# A minibinder for an Actinomycetota cyclic nucleotide-binding domain

The surface covered by the binder ran along a helical stretch near the target's C-terminus and onto neighbouring strands and loops. The target was a cyclic nucleotide-binding domain-containing protein from Actinomycetota, and the binder had 63 residues. All structures and binding effects described here were computed, and however believable, they remain predictions.

Target sequence: MNEIVAALTGHPFFTGIEPALLERLASVTAVEEYPAGAWVARSGAPADTFYVVLSGRAGIEIAAADRDPLLVATVHAGEVIGWSWFVEPHEWHFDVLALDPLRMLAMDAAALRAVCRADHELGYQVAHRLARLLASRLVATRHQLVDVYGRGC

Starting binder: DDFREFLRELRRELDEAYRLARRRDRRNRRGDGGPATILARLYFYQFRALYYLYRALFDDDDD

Backbone model:
């Protein structure tokens, strides 16, 4: 518990959240490790977990029938993985691959939603930070589309 | 309100970028499975998620 609270306190996604709220988050959190090459999440599976990256890199991949998957984003230490645990339907819509040995905090989605419902300030701060993350990802996706257009890759 | 307008403007910009990139995929013989088409799926997915998060945060009937 102390190591989980310390990891949350030092993680950029949680900057400014009060210590008492971080303790509530820690109570639904475990440390998980994945070797390089492991699948953390698969598209279509239930989005049961919110991940907080502590070390290593994860790759976000999108596959289509009859073609190789596309690596569309790399997620680093200091970032998080997953927003579909908060927004219905609660399914992964991309694959998550460990590009390096990963160490992450894994928060149980159902428990996390319950804590956010019980504490509206925490729920607001988490949802607001997820919204800012998604806005940033949309801008990045637009830049990727422009790059593909300009280079024809 | 301002965030709502940001979302509308972002949607319009991303739709335009998608149309240009899809035409590039066709010109480069990438077909429907080119990088622009794949990125467009991610874009719509992210946009839909952001829209629903916005509704959860600010709950409003103006859609």
């Amino acid at each position: 518990m102390n190591e989980i609270v310390a990891a949350l306190t030092g993680h950029p996604f949680f900057t400014g959240i009060e210590p008492a709220l971080l303790e509530r988050l820690a109570s639904v959190t475990a440390v998980e490790e994945y070797p390089a090459g492991a699948w953390v999440a698969r598209s279509g599976a239930p989005a049961d977990t919110f991940y907080v990256v502590l070390s290593g890199r994860a790759g976000i991949e999108i596959a289509a029938a009859d073609r190789d998957p596309l690596l569309v984003a790399t997620v680093h230490a200091g970032e998080v993985i997953g927003w579909s645990w908060f927004v219905e339907p609660h399914e992964w819509h991309f694959d998550v691959l460990a590009l390096d040995p990963l160490r992450m905090l894994a928060m149980d989605a159902a428990a996390l939603r319950a804590v956010c419902r019980a504490d509206h300030e925490l729920g607001y701060q988490v949802a607001h930070r997820l919204a800012r993350l998604l806005a940033s990802r949309l801008v990045a996706t637009r830049h990727q589309l422009v790059d593909v257009y300009g280079r024809g890759c | 309100d301002d965030f709502r307008e940001f979302l509308r403007e972002l949607r319009r910009e991303l739709d335009e970028a998608y149309r240009l990139a899809r035409r590039r995929d066709r010109r480069n013989r990438r077909g429907d499975g080119g990088p622009a088409t794949i990125l467009a799926r991610l874009y719509f997915y992210q946009f839909r998620a952001l829209y629903y998060l916005y509704r959860a945060l600010f709950d409003d009937d103006d859609d």

Each mutant was compared with the reference, the best design up to that point. The first reference was the starting binder, which could not be placed reliably on the target.

## Y43Q+F47W

This mutant ranked about level with the reference and was set aside. A smaller polar side chain and a larger aromatic one in the binder's second helix left its placement just as uncertain, so there were no contacts to interpret.

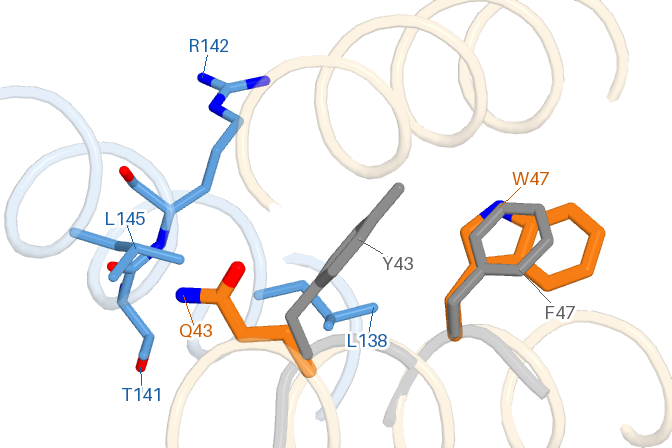
Y43Q+F47W near target Leu138, Thr141, Arg142 and Leu145, with old side chains gray, new ones orange and target residues blue. Here and below, any dashes link polar atoms that lie close in one sampled model; the discussion ignores those that don't recur across predictions.

## E16K+R24Y

These replacements were predicted to strengthen binding and were carried forward. The binder now had a defined pose, with Tyr24 of its first helix against the target's Val148 and Tyr149. An aromatic ring plausibly suited that nonpolar patch better than arginine. Lys16 made no lasting contact, though its charge reversal may have contributed.

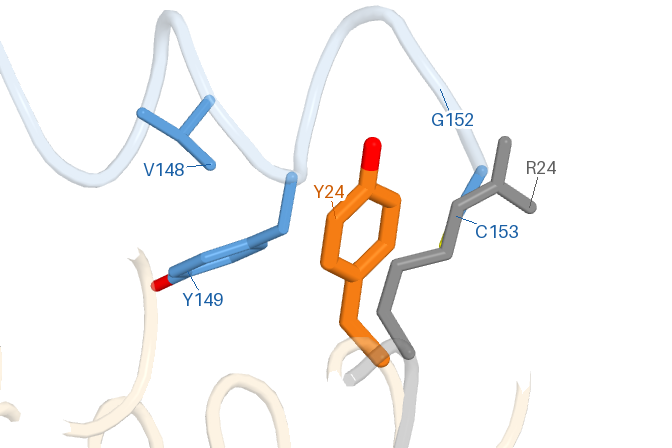
R24Y near target Val148, Tyr149, Gly152 and Cys153, with the old binder superimposed on the new pose.

## Y43F+L50V

Computed binding went down, and the reference stayed. In the binder's second helix, Tyr43 had lain against target Leu138, Thr141, Arg142 and Leu145, and Leu50 against Ala131, Leu134, Ala135 and Leu138. The mutant no longer docked convincingly. Either the missing hydroxyl or valine's shorter reach could have been responsible.

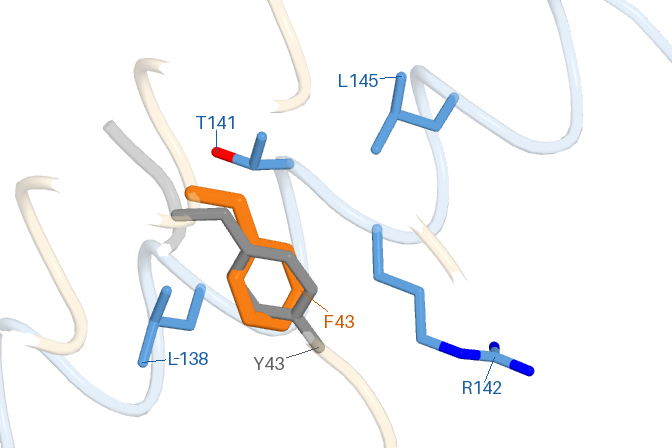
Y43F beside target Leu138, Thr141, Arg142 and Leu145.

## L10I+G31R

The pair ranked better and became the reference. In the binder's first helix, Leu10 had only grazed target Leu138 and Arg142, whereas isoleucine rested against both. Binder Phe6 also reached target Val139, although Ala40 lost its packing on target Leu145. Loop position 31 had no persistent contact before or after, so a snugger first helix was a possible explanation.

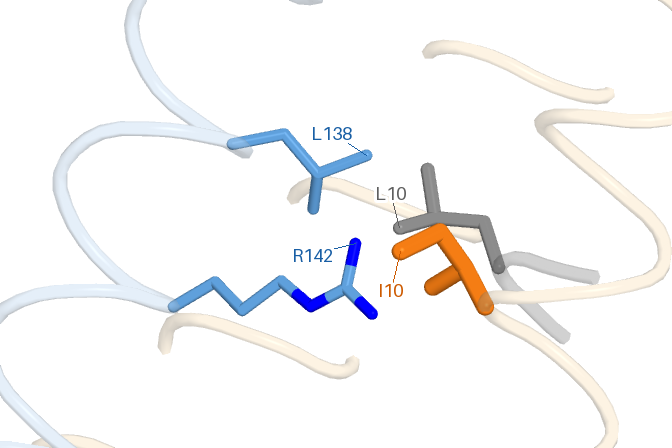
L10I beside target Leu138 and Arg142.

## Y52Q

This single replacement was predicted to be helpful and was kept. Tyr52, in the binder's second helix, had leaned on the target's loop residue Val87. Glutamine preserved that contact, extended it to Glu88 and hydrogen-bonded to the Glu88 backbone. Its flexible amide probably matched the loop's polar main chain better than a rigid ring.

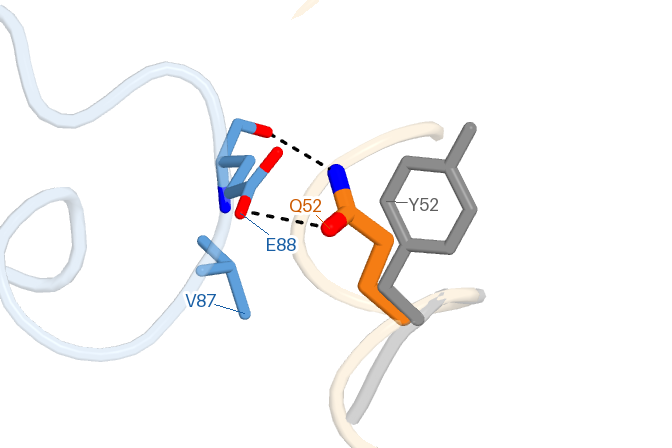
Y52Q beside target Val87 and Glu88.

## F3L+L53I+A56Y

Computed binding went up, and all three replacements were retained. Near the end of the binder's second helix, Ala56 had scarcely reached target Phe86, while tyrosine covered Phe86, Gly123 and Ala127. Ile53 kept leucine's contacts and added target Ala127. Binder Leu50 gained packing on target Leu138 as Ile10 lost it, and Leu3 touched target Ala131 less than phenylalanine had. Fuller coverage around Phe86 may have outweighed those losses.

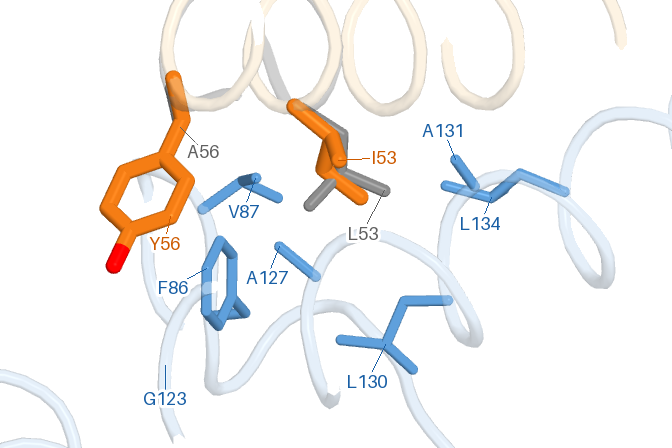
L53I+A56Y among target Phe86, Val87, Gly123, Ala127, Leu130, Ala131 and Leu134.

## A40Y+F47M+Y56K

This combination was predicted to weaken binding greatly and was discarded. Binder Lys56 still met target Phe86 but no longer covered Gly123 or Ala127, and binder Phe6 came away from target Ala135, Leu138 and Val139. Positions 40 and 47 remained marginal contacts. Putting a charge on a nonpolar patch was one likely cost, and the other replacements may have disturbed the binder's own packing.

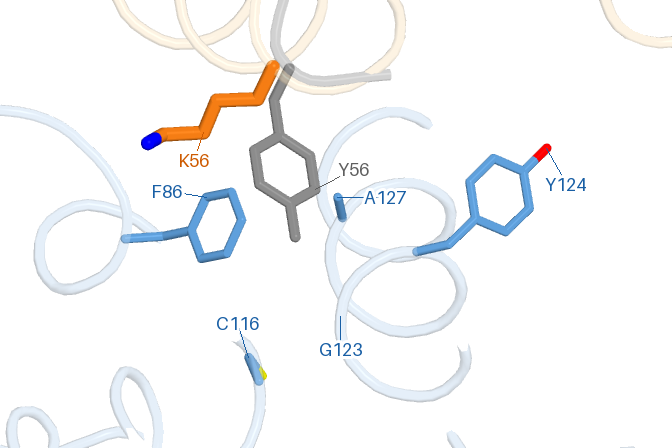
Y56K near target Phe86, Cys116, Gly123, Tyr124 and Ala127.

## L42Q+Y43F

These neighbouring replacements were predicted to be harmless but brought no gain, so the reference stood. Binder Gln42 kept leucine's contact with target Ile62, gave up Val72 and hydrogen-bonded to the His93 backbone. Phe43 packed as tyrosine had but lost the hydrogen bond to target Arg142. The changes may have cancelled. Since phenylalanine was tolerated here, the earlier loss with Y43F+L50V may have owed more to valine.

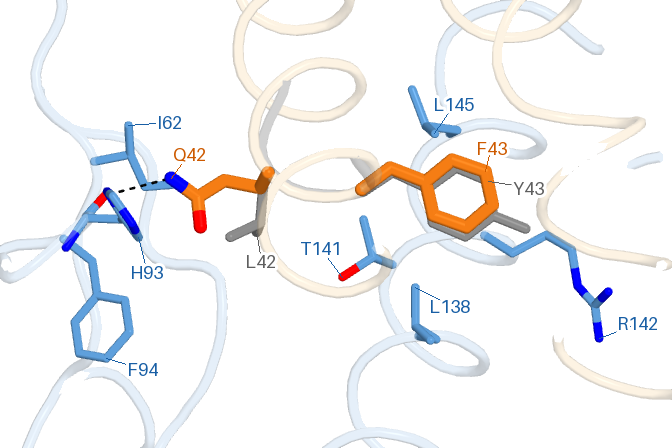
L42Q+Y43F among target Ile62, His93, Phe94, Leu138, Thr141, Arg142 and Leu145.

## I38A+L42Q

This mutant ranked better and took over as the reference. Gln42 again bonded to the target's His93 backbone. Shrinking binder Ile38 gave up target Ala64 and Leu70 while keeping Ile62. Nearby, binder Pro35 met target Ala64, Leu39 met target Ile62, and Gly33 formed a main-chain hydrogen bond with target Ala65, although Ile53 left target Val87. Less bulk may have let the binder's loop settle closer, but I38A was never tested alone.

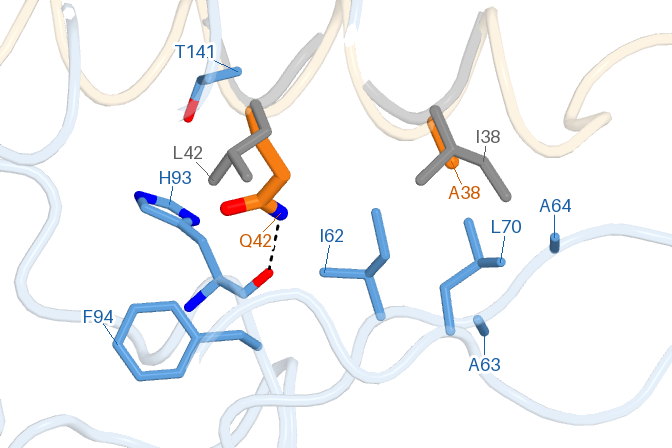
I38A+L42Q among target Ile62, Ala63, Ala64, Leu70, His93, Phe94 and Thr141.

## L14A+G34A

Computed binding fell sharply, and neither replacement was kept. Binder Gly34 had brushed target Ala64 and Ala65, which alanine did not, and position 14 had no stable target contact in either form. Farther away, binder Phe6 lost target Leu138 and Val139, and Glu9 lost its salt bridge to target Arg142. The effect was probably indirect: Leu14 may have braced the helices, or the loop may have needed glycine's backbone freedom.

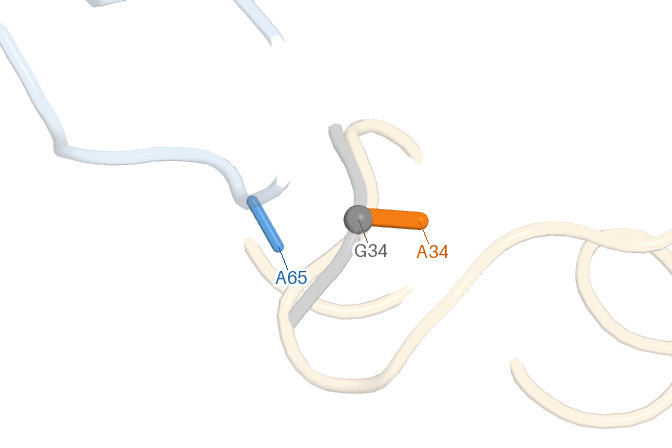
G34A near target Ala65.

## R29G+Y45D

The ranking hardly moved, and the reference was unchanged. Binder loop position 29 stayed clear of the target, while Asp45 touched target His93 as tyrosine had. That contact apparently did not require an aromatic ring.

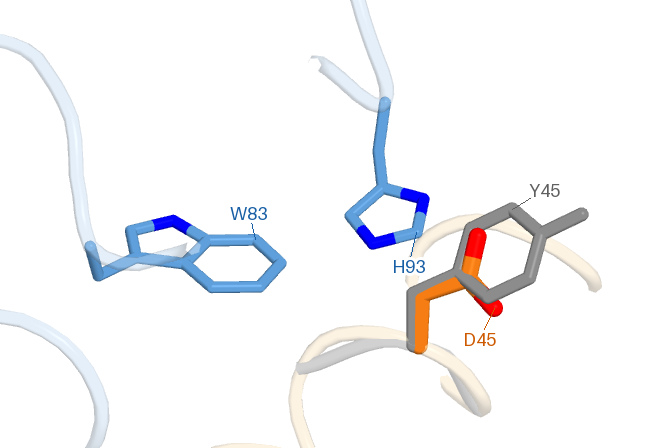
Y45D near target Trp83 and His93.

## P35E+A36Y

These replacements were predicted to be harmful and were dropped. At the start of the binder's second helix, Pro35 had rested on target Ala64, Arg67 and Leu70. Glutamate formed salt bridges with target Arg67 and Arg151, and Tyr36 pressed on Leu145 and Val148, which alanine had only skimmed. However, the Gly33 bond to target Ala65 disappeared, as did binder Tyr24's contact with Val148 and Asp60's hydrogen bond to target Tyr124. Exposed salt bridges often yield little, and these may not have repaid the disruption.

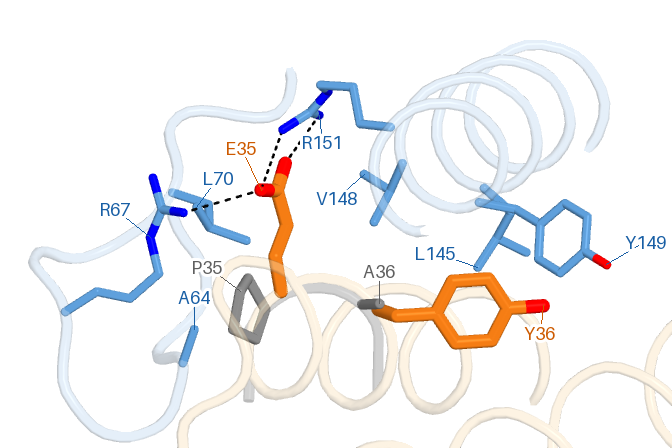
P35E+A36Y among target Ala64, Arg67, Leu70, Leu145, Val148, Tyr149 and Arg151.

## A17S+D32N

Computed binding was essentially unchanged, and the mutant was not adopted. Binder Ser17 only grazed target Leu145 and Tyr149, and Asn32 only grazed Ala65, like their predecessors. Binder Ile53 regained target Val87, while Asp60 lost its bond to Tyr124. Mild changes at the rim seemed to matter little.

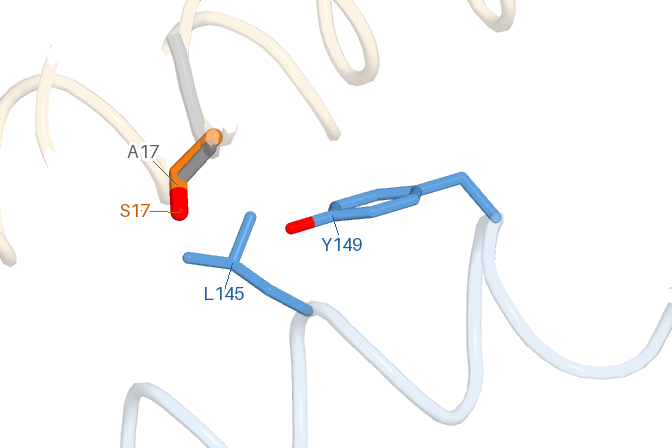
A17S near target Leu145 and Tyr149.

## E13Y+L20M

The pair ranked worse and was left behind. In the binder's first helix, Glu13 had formed a salt bridge with target Arg142, which tyrosine scarcely reached. Met20 lay on target Tyr149 as leucine had. Binder Ile10 regained target Leu138, and Asp60 again lost its hydrogen bond. The missing charge pair was the most direct explanation, though it was not isolated.

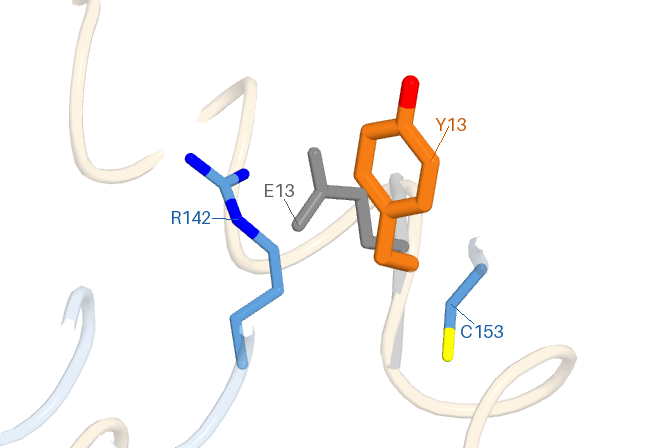
E13Y near target Arg142 and Cys153.

## P35E+L57A

This mutant was predicted to weaken binding, so the reference held. Binder Glu35 again paired with target Arg67 and Arg151, and Ala21 gained a backbone hydrogen bond to target Tyr149. Binder Leu57 had covered target Tyr124, Ala127 and His128, but alanine barely reached Ala127. Lost packing and the loss of proline's rigidity could each have contributed.

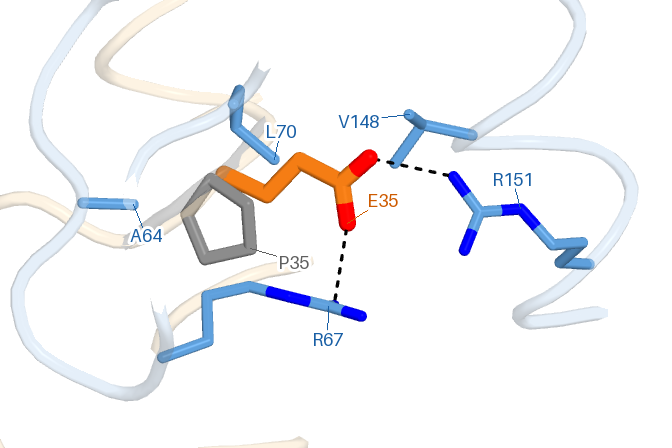
P35E among target Ala64, Arg67, Leu70, Val148 and Arg151.

## A36E+Q52S

Computed binding dropped, and both replacements were rejected. Binder Glu36 put a charge against the target's nonpolar Val148. Ser52 still touched target Val87 but lost the Glu88 backbone bond, presumably because it was too short. Binder Ala49 also left target Trp83, and Asp60 lost its bond to Tyr124.

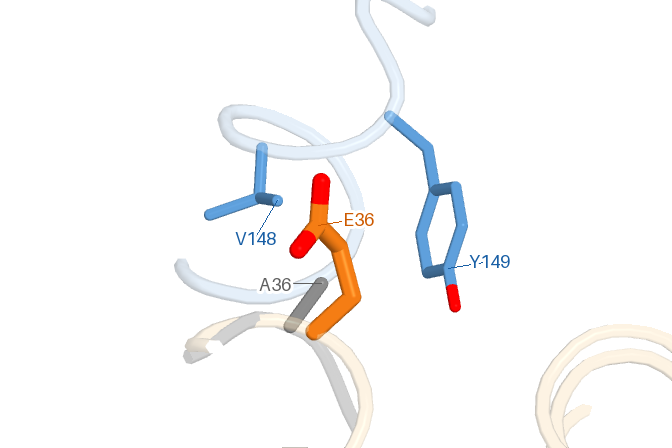
A36E near target Val148 and Tyr149.

## The final design

The best design was the reference reached with I38A+L42Q. It carried F3L+L10I+E16K+R24Y+G31R+I38A+L42Q+Y52Q+L53I+A56Y, ranked far better than the start and had a confidently predicted interface.

Final binder: DDLREFLREIRRELDKAYRLARRYDRRNRRRDGGPATALARQYFYQFRALYQIYRYLFDDDDD

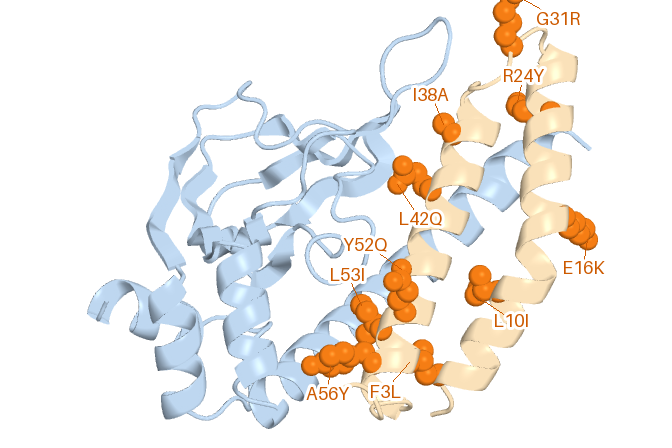
The whole final complex, with the target pale blue, the binder pale orange and side chains that differ from the start as orange spheres.

## What this target wants from a binder

The predictions favored nonpolar side chains along the target's helices, supplied by binder Phe6, Leu39, Tyr43, Leu50, Ile53 and Leu57. Aromatic rings suited both ends, with Tyr24 on target Val148 and Tyr149, and Tyr56 on the patch around target Phe86.

Polar residues fitted where they had specific partners. Binder Gln52 reached the target's Glu88 backbone, the only gain traced to a single replacement. Gln42 bonded to the His93 backbone, Gln46 to Thr141, and Glu9 and Glu13 paired with target Arg142. Near the target's Ile62 to Ala65 segment, the models favored the binder's compact Gly33, Gly34, Pro35 and Ala38.

The changes to avoid were inferred from combined replacements, so each is tentative. Predicted binding fell in mutants that shortened binder position 14, 50, 52 or 57, put lysine at 56, enlarged Gly34 or Ala36, removed the acid at 13, or traded Pro35 for glutamate despite its new salt bridges.